The target is a ParB N-terminal domain-containing protein from Methylobacteriaceae.

Target sequence: MRQISTEGLEKPANVNAGAVPMLQWLRIEDLLVDPAYQRPIVGQGRRNVMRIAKAFSWSCFSPVVVSPVEGGKFVIIDGQHRTTAAALIGFDSVPCQVVIASREQQAAAFKAINGITVPISPMALHAAAVVAREPWAIDTADICLRAEVELLRYPLPVERQRAGQTMAVGAITQCLKRFGPDTLITALQCVTQTVNNIPGALTSRMIRALCEVLHSNPYWRESGLALLEAFDTIELAAIQTRAAMYAGTMRISQVDSIRDQIRAELNRLLPTPEVEISMHSPPGSTRQMSALSERH

Starting binder: KIVVDAILESEDGEREFRQEYDEDEFDLDDPDDIWELLMEAASQYERRRSPNDNFRFGDGDIFYFNLPGNEYVIPIPDDDDDR

This is the structural model for those sequences.
């Protein structure tokens, strides 16, 4: 541990610090939200409030920044979500930092506090969650180890990446939850255990598309080495490049475009055996039609 | 259009660059896509810069990337940039 040092720092010339703040507990019923610059709590805001409430701890509670208004009330400049969470779980008061500010200064302070946010990357969040031993992060790390995928701990451009590295923590986590470990591992191995294992191959879009392809067709997913041999002839980088072009011109999602292109290749390379269903199989199987012809 | 405005800070000063992408290329509601977008912008900057330019990704400089409503800061650790 060290003390704060200003050595080597140049003092700014014209600082206007304003009034000294006060620290005090205030009743939540006395705290108001100014709709002129604060949004109502909807969508992600509701999820954030519930997250704070479910894991509520005063050790994680930053004081609510407020400013006095008429009637003995205070306007919240910062802390609407955590104040709402405290109220939801039954507290009557929260710790506050009271600043004296005009309405223009209140809006400026709101922008200064909330307008310069440095979002933590999904990679950094995952790395911290592993140290904290959160189950979702441990499960994701285990899946990646088994699939020979390295989760990057910080962002890198493709020129600085190695084969098997990925930034796509969210895609992996969501695909694990949605499709299960076996589908996700197999999808990742279609890259890491084939000629497609090149830097930058494991994008969020590619991982999601591969999982959707394998989820929809158990025959392919369970083909083992034959599936990997098929992917040794499929150039995933070219597919992703074409998907980016199609998204711009044909207004389809890149994930859907990648998925459909991979399905077309696998229909050619690993045709699904027709199931003999009491010799009433239709003579015009869907394999005789292009992948795009059915109902499009 | 998605517009990425970037500022690089180093001890030698600041550089600005701007990249544009189609709205369909990246999903700004997906954090994975945001960081892939930022790294694609960094890659294009590196491909265009002069060989004698001090401003490059991964030399201890700080990248500030601006998207609507958010500023992203990428301080790259010197010890890990060559892995």
């Amino acid at each position: 541990m060290r003390q704060i040092s200003t050595e080597g720092l140049e003092k700014p010339a014209n600082v206007n610090a304003g009034a000294v703040p006060m620290l005090q507990w205030l009743r939540i019923e006395d705290l108001l939200v100014d709709p002129a610059y604060q949004r109502p709590i909807v969508g992600q805001g509701r999820r954030n409030v519930m997250r704070i409430a479910k894991a509520f701890s005063w050790s994680c509670f930053s004081p609510v920044v407020v400013s006095p208004v008429e009637g003995g009330k205070f306007v919240i400049i910062d802390g609407q979500h955590r104040t709402t969470a405290a109220a939801l779980i039954g507290f009557d008061s929260v710790p506050c930092q009271v600043v004296i500010a005009s309405r223009e200064q209140q809006a400026a302070a709101f922008k200064a506090i909330n307008g310069i946010t440095v979002p933590i990357s999904p990679m950094a969040l995952h790395a911290a969650a592993v140290v904290a031993r959160e189950p979702w992060a441990i499960d994701t790390a285990d899946i990646c180890l088994r699939a020979e995928v390295e989760l990057l701990r910080y962002p890198l451009p493709v020129e600085r990446q190695r084969a098997g590295q990925t930034m796509a923590v969210g895609a992996i986590t969501q695909c694990l939850k949605r499709f299960g470990p076996d589908t996700l591992i197999t999808a990742l191995q279609c890259v890491t255990q084939t000629v497609n294992n090149i830097p930058g191959a494991l994008t969020s879009r590619m991982i999601r598309a591969l999982c959707e392809v394998l989820h929809s067709n158990p025959y392919w997913r369970e083909s083992g080495l034959a599936l990997l041999e098929a992917f040794d002839t499929i150039e995933l980088a070219a597919i992703q490049t074409r998907a980016a072009m199609y998204a711009g011109t044909m207004r389809i999602s890149q994930v859907d475009s990648i998925r459909d292109q991979i399905r077309a290749e696998l229909n050619r390379l690993l045709p699904t055996p027709e199931v003999e269903i009491s010799m009433h199989s239709p003579p015009g199987s869907t394999r005789q039609m292009s992948a795009l012809s059915e109902r499009h | 259009k998605i517009v990425v405005d970037a500022i690089l800070e180093s001890e030698d000063g600041e550089r600005e660059f701007r990249q544009e992408y189609d709205e369909d290329e990246f999903d700004l509601d997906d954090p994975d896509d945001i960081w892939e977008l930022l790294m694609e912008a960094a890659s294009q900057y590196e491909r265009r810069r002069s060989p004698n330019d001090n401003f490059r990704f991964g030399d201890g400089d700080i990248f500030y990337f601006n998207l609507p409503g958010n500023e992203y800061v990428i301080p790259i650790p010197d010890d890990d940039d060559d892995r």

All structures and changes in binding described here are computed predictions, not measurements.

The first trial gives the binder lysine in place of Phe26, glutamate in place of Asp33 and tyrosine in place of Met39. It ranks far worse than the parent sequence. In the parent's first helix, Met39 lies against the target's Pro155, Leu156, Pro157 and Met167, and Asp33 forms a salt bridge with target Arg205, which loop residue Phe26 only grazes. The variant cannot be placed reliably. A rigid ring may fit poorly where flexible methionine sat, but no swap is isolated.

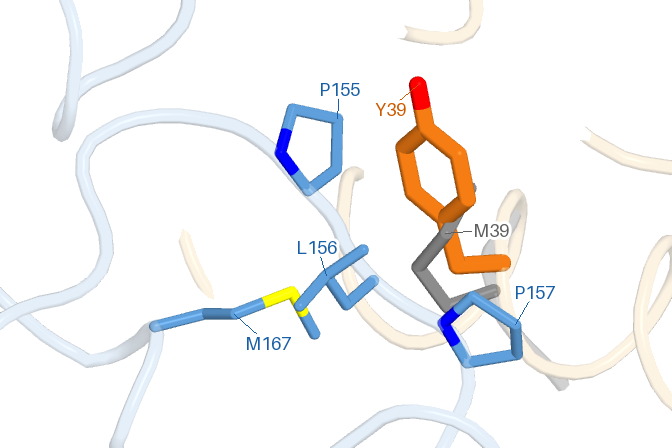
Tyrosine in place of Met39 near target Pro155, Leu156, Pro157 and Met167, with the old side chain gray, the new one orange and target residues blue. In every panel, a dashed line is a polar contact in that particular model; the text follows the consensus of the predictions, so the two can differ.

The second trial puts glutamate in place of Asp24, phenylalanine in place of Asp81 and lysine in place of Arg83. Predicted affinity is essentially unchanged, and the parent sequence stays. Loop position 24 still touches target Ala247 but loses its backbone hydrogen bond to target Gln254. The binder shifts, taking its Asn70 off target Pro119, while neither tail position has a lasting contact before or after.

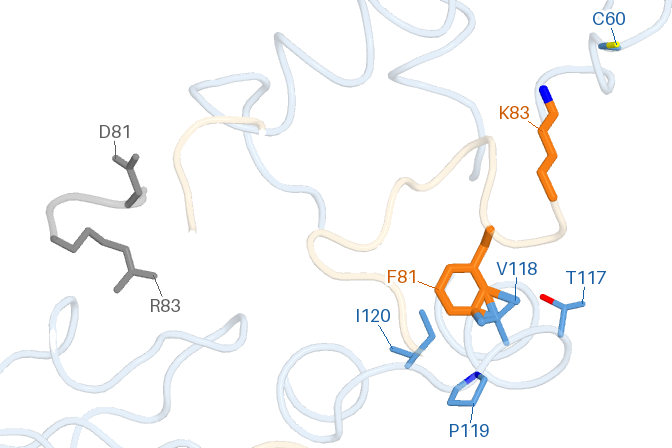
Phenylalanine in place of Asp81 and lysine in place of Arg83, with target Cys60 and Thr117 to Ile120.

With tyrosine in place of Phe26, the third trial ranks about level and is not kept. Either ring only brushes target Arg205, so the added hydroxyl seems to have little to do. A new salt bridge from binder Glu9 to target Arg47 brings no evident benefit.

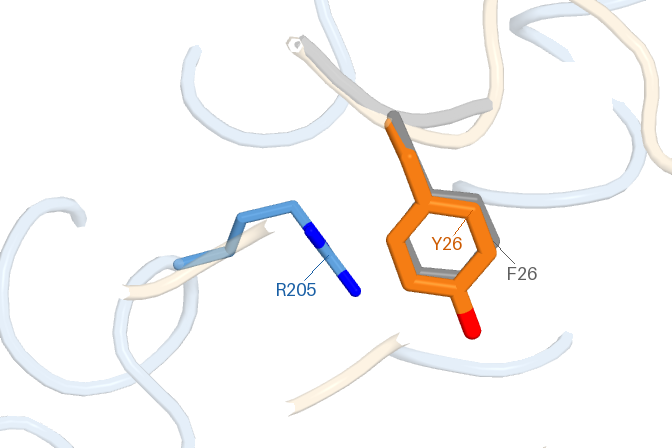
Tyrosine in place of Phe26, beside target Arg205.

The fourth trial combines histidine in place of Asp32, methionine in place of Asp33 and glycine in place of Asp81. It comes out far behind in the prediction. In the parent's first helix, Asp32 nestles against target Ala168, Gly170 and Ser204 and hydrogen-bonds to the backbone of Gly170 and Ala171, a role well suited to a carboxylate. Removing it along with the bridge from Asp33 to target Arg205 plausibly explains why no dependable binding arrangement emerges.

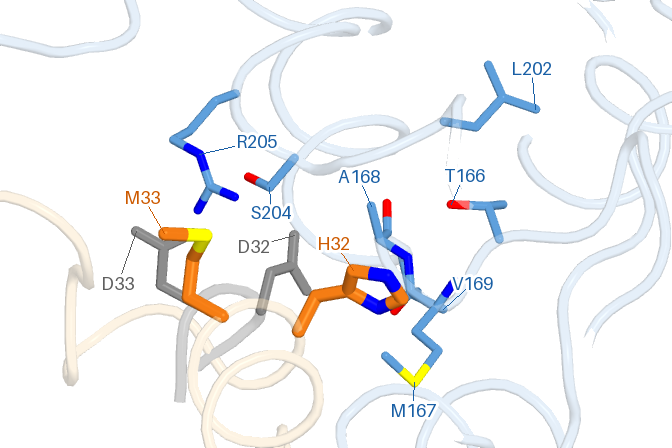
Histidine in place of Asp32 and methionine in place of Asp33, near target Ala168, Ser204 and Arg205.

Aspartate in place of Arg83, the fifth trial, leaves the ranking much as it was and is dropped. Neither charge engages the target steadily from the binder's end. Elsewhere, binder Asp24 meets target Gly248 and binder Pro77 meets target Tyr154, without apparent gain.

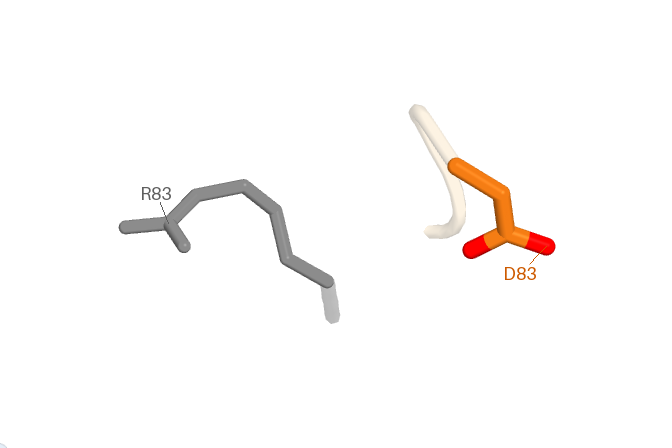
Aspartate in place of Arg83, with no target residue near enough to draw.

The sixth trial introduces tyrosine in place of Trp35 and valine in place of Ile76. This variant is predicted to bind more tightly and becomes the parent sequence. In the first helix, Tyr35 keeps tryptophan's contacts with target Ser121, Pro122 and Pro155 and adds Met123. Loop residue Val76 just reaches target Arg160, whereas isoleucine had no steady partner. Binder Phe57 also settles against that arginine, and binder Pro77 against target Tyr154. The smaller aromatic ring may sit better among the prolines, although the two swaps cannot be separated.

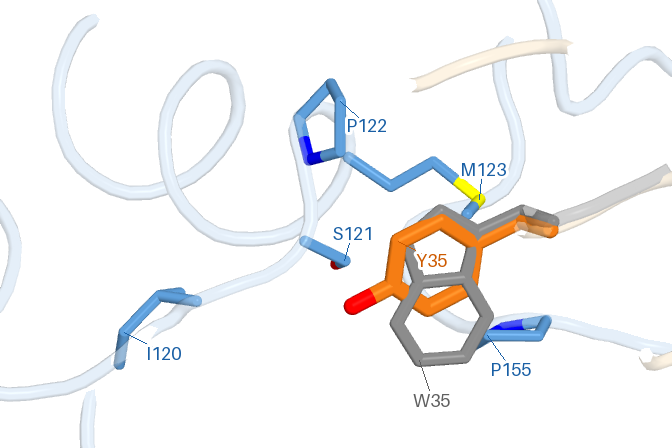
Tyrosine in place of Trp35, among target Ser121, Pro122, Met123 and Pro155.

In the seventh trial, arginine in place of Met39 makes predicted affinity far lower. Methionine's fit against target Pro155, Leu156, Pro157 and Met167 gives way to a complex too uncertain to interpret. This single swap shows that position 39 matters, probably because a largely nonpolar patch cannot compensate for burying a long, charged side chain.

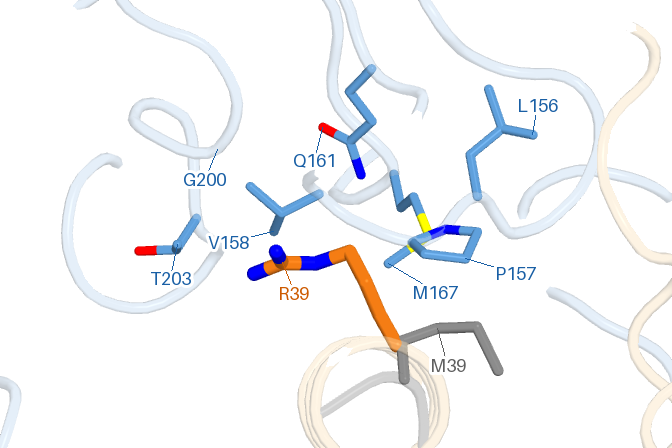
Arginine in place of Met39, near target Leu156, Pro157, Met167 and Thr203.

The eighth trial has proline in place of Glu25, lysine in place of Asp32 and valine in place of Ile62. It ranks far worse, with no trustworthy placement. In the parent, Asp32 bonds to the target backbone at Gly170 and Ala171 and pairs with target Arg208. Lysine cannot accept those hydrogen bonds and would likely be repelled. The other swaps may contribute, since the backbone of Glu25 bonds to target Gln254 and strand residue Ile62 rests on target Gly43 and Gln44.

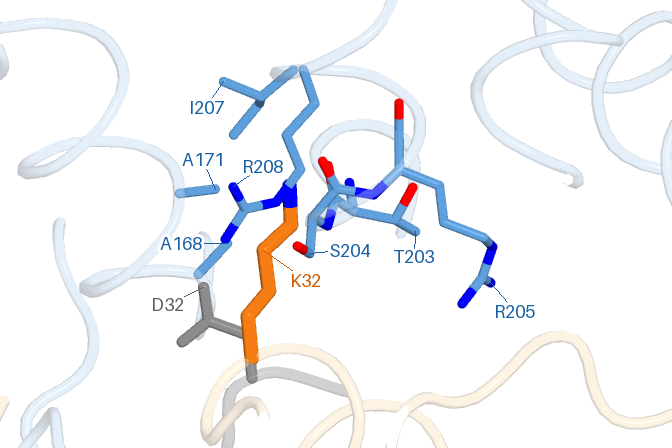
Lysine in place of Asp32, near target Ala168, Ala171, Ser204 and Arg208.

Glutamine in place of Asn70, the ninth trial, comes out ahead in the prediction and joins the parent sequence. Asn70, in the fourth strand, had no stable contact in the preceding parent. Gln70 hydrogen-bonds to the backbone of target Thr117 and leans on target Pro119. One extra methylene apparently gives the amide the reach it needs, outweighing the lost contact between binder Pro77 and target Leu156.

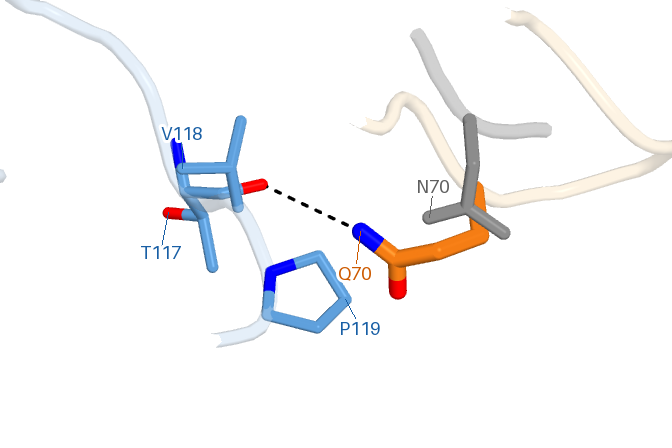
Glutamine in place of Asn70, beside target Thr117, Val118 and Pro119.

The tenth trial sets arginine in place of Glu25, glutamate in place of Asp32 and alanine in place of Phe57. The variant is predicted to bind more weakly. Arg25 retains the backbone bond to target Gln254. Glu32 keeps the bonds to target Gly170 and Ala171 and adds one to Ser204, but binder Asp30 loses its links to target Ser204 and Arg208. Loop residue Ala57 gives up the ring's packing against target Pro157 and Arg160. Either loss could account for the decline.

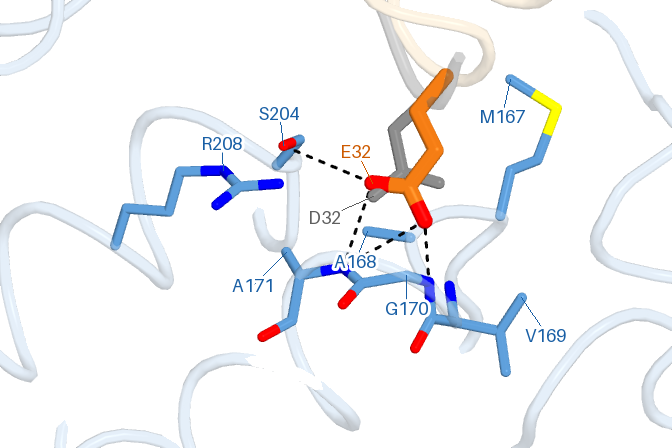
Glutamate in place of Asp32, near target Gly170, Ala171, Ser204 and Arg208.

The eleventh trial uses glutamine in place of Arg56, aspartate in place of Phe57 and tryptophan in place of Asp82. It roughly ties with the parent sequence, which is retained. Gln56 removes a positive charge near target Arg160, and Asp57 trades aromatic packing for a salt bridge to that arginine. At a previously unengaged tail position, Trp82 lies against target Ala19, Ala101, Ser102 and Arg103. Gains and losses may cancel, so added contacts need not mean higher predicted affinity.

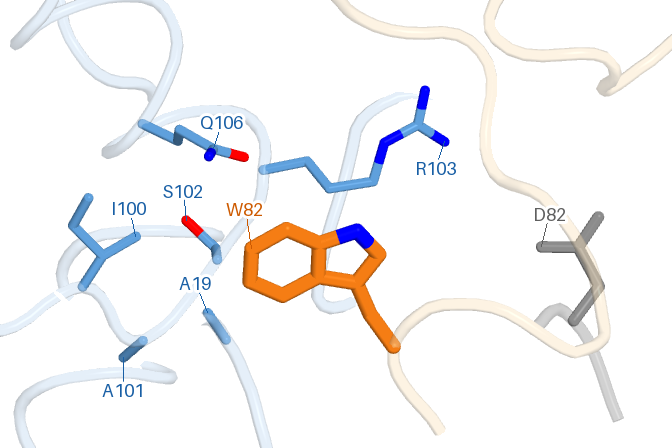
Tryptophan in place of Asp82, near target Ala19, Ala101, Ser102 and Arg103.

Glutamate in place of Asp33 and isoleucine in place of Val73 make up the twelfth trial. The ranking hardly moves, and the variant is set aside. Glu33 keeps the salt bridge to target Arg205 and also lies along its side chain, but binder Glu36 and Glu46 lose their bridges to target Arg205 and Arg160, respectively. In the fourth strand, Ile73 only skims target Val118, where valine had packed.

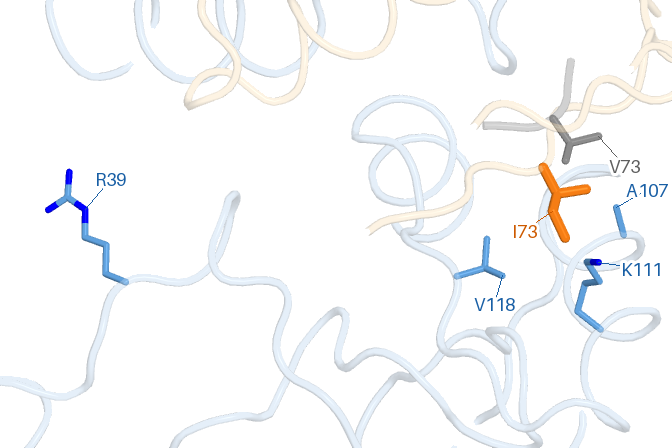
Isoleucine in place of Val73, near target Ala107, Lys111 and Val118.

The thirteenth trial, with valine in place of Asp32 and glutamine in place of Glu36, has far lower predicted affinity. Valine's side chain cannot hydrogen-bond to target Gly170 and Ala171. In the parent's first helix, Glu36 touches target Thr203, bonds to the backbone of Ser204 and pairs with Arg205, a salt bridge that neutral glutamine cannot form. The variant has no well-defined position, so blaming these losses remains an inference.

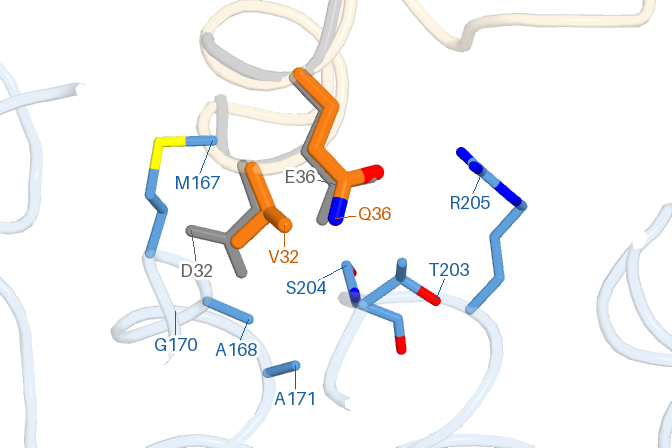
Valine in place of Asp32 and glutamine in place of Glu36, near target Gly170, Ala171, Ser204 and Arg205.

The fourteenth trial puts isoleucine in place of Tyr35 and arginine in place of Asp81. It falls far behind in the prediction. Ile35 keeps target Pro155 and reaches Met167, but abandons Ser121, Pro122 and Met123. The binder shifts, and its Pro31 also leaves target Pro122. Position 81 stays unengaged, making the missing aromatic ring the likelier cause, though it is not tested alone.

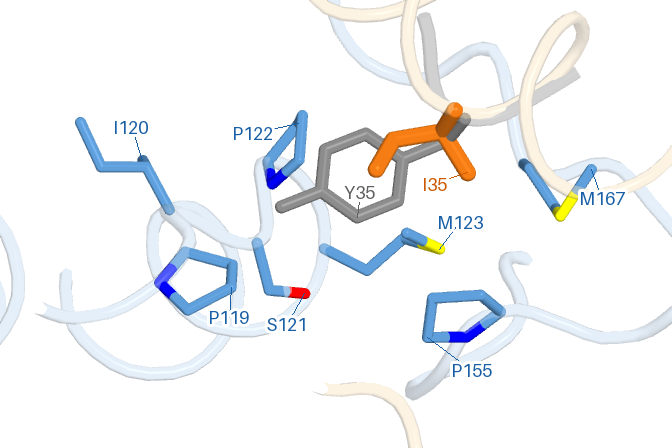
Isoleucine in place of Tyr35, with target Ser121, Pro122, Met123, Pro155 and Met167.

The fifteenth trial brings tyrosine in place of Phe26, glutamate in place of Asp33 and valine in place of Ile74. It ranks better, and all three swaps are kept. Glu33 adds packing to its salt bridge with target Arg205, which gains a bond to the backbone of binder Glu25 but loses its bridge to binder Glu36. Tyr26 remains peripheral. In the fourth strand, Val74 touches target Pro155 as isoleucine did, and Val73 newly reaches target Lys111. The first two swaps appeared earlier in neutral variants, hinting at Val74 or the combination, but the contacts do not settle it.

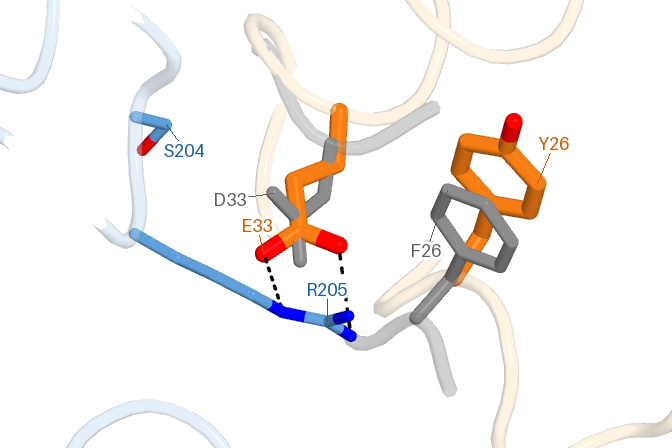
Glutamate in place of Asp33 and tyrosine in place of Phe26, beside target Ser204 and Arg205.

With phenylalanine in place of Tyr72, the sixteenth trial is predicted to bind more weakly. Both rings rest on target Pro119 from the fourth strand, yet the binder shifts. Despite some new contacts elsewhere, its Gln70 loses the bond to target Thr117 and its Glu71 the salt bridge to target Lys111. The hydroxyl may help position the strand, although no direct partner for it is seen.

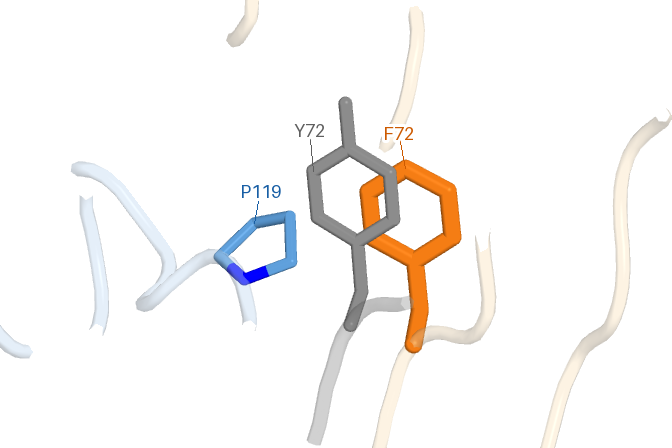
Phenylalanine in place of Tyr72, beside target Pro119.

The best design is that of the fifteenth trial, carrying Tyr26, Glu33, Tyr35, Gln70, Val74 and Val76. It ranks far better than the starting binder, and its interface is modelled with confidence.

Final binder: KIVVDAILESEDGEREFRQEYDEDEYDLDDPDEIYELLMEAASQYERRRSPNDNFRFGDGDIFYFNLPGQEYVVPVPDDDDDR

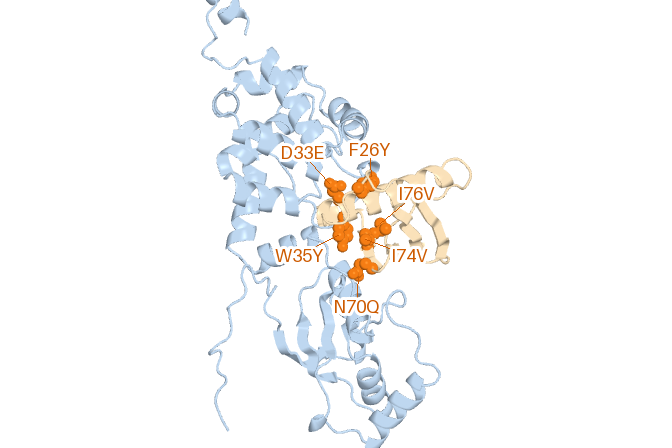
The final complex, with the target pale blue, the binder pale orange and side chains that differ from the start as orange spheres.

The predictions favor a binder whose first helix combines acidic and nonpolar contacts. Aspartate at position 32 meets the target backbone at Gly170 and Ala171, while acids at 30, 33 and 36 face the target's Ser204, Arg205 and Arg208. Position 35 suits an aromatic ring, tyrosine in the best design, against target Pro122 and Pro155. Position 39 suits methionine, on the patch formed by target Pro155 to Pro157 and Met167.

In the binder's fourth strand, the predictions favor glutamine at 70 to reach target Thr117 and tyrosine over phenylalanine at 72. Valines at 73 and 74 supply compact packing, and in a separate loop Phe57 covers target Pro157 and Arg160.

The clearest thing to avoid is arginine at binder position 39. Variants that remove the acid at 32, put tyrosine at 39 or lose the ring at 35 also rank far worse, though always alongside other swaps. Changes to the tail at positions 81 to 83 show no predicted benefit.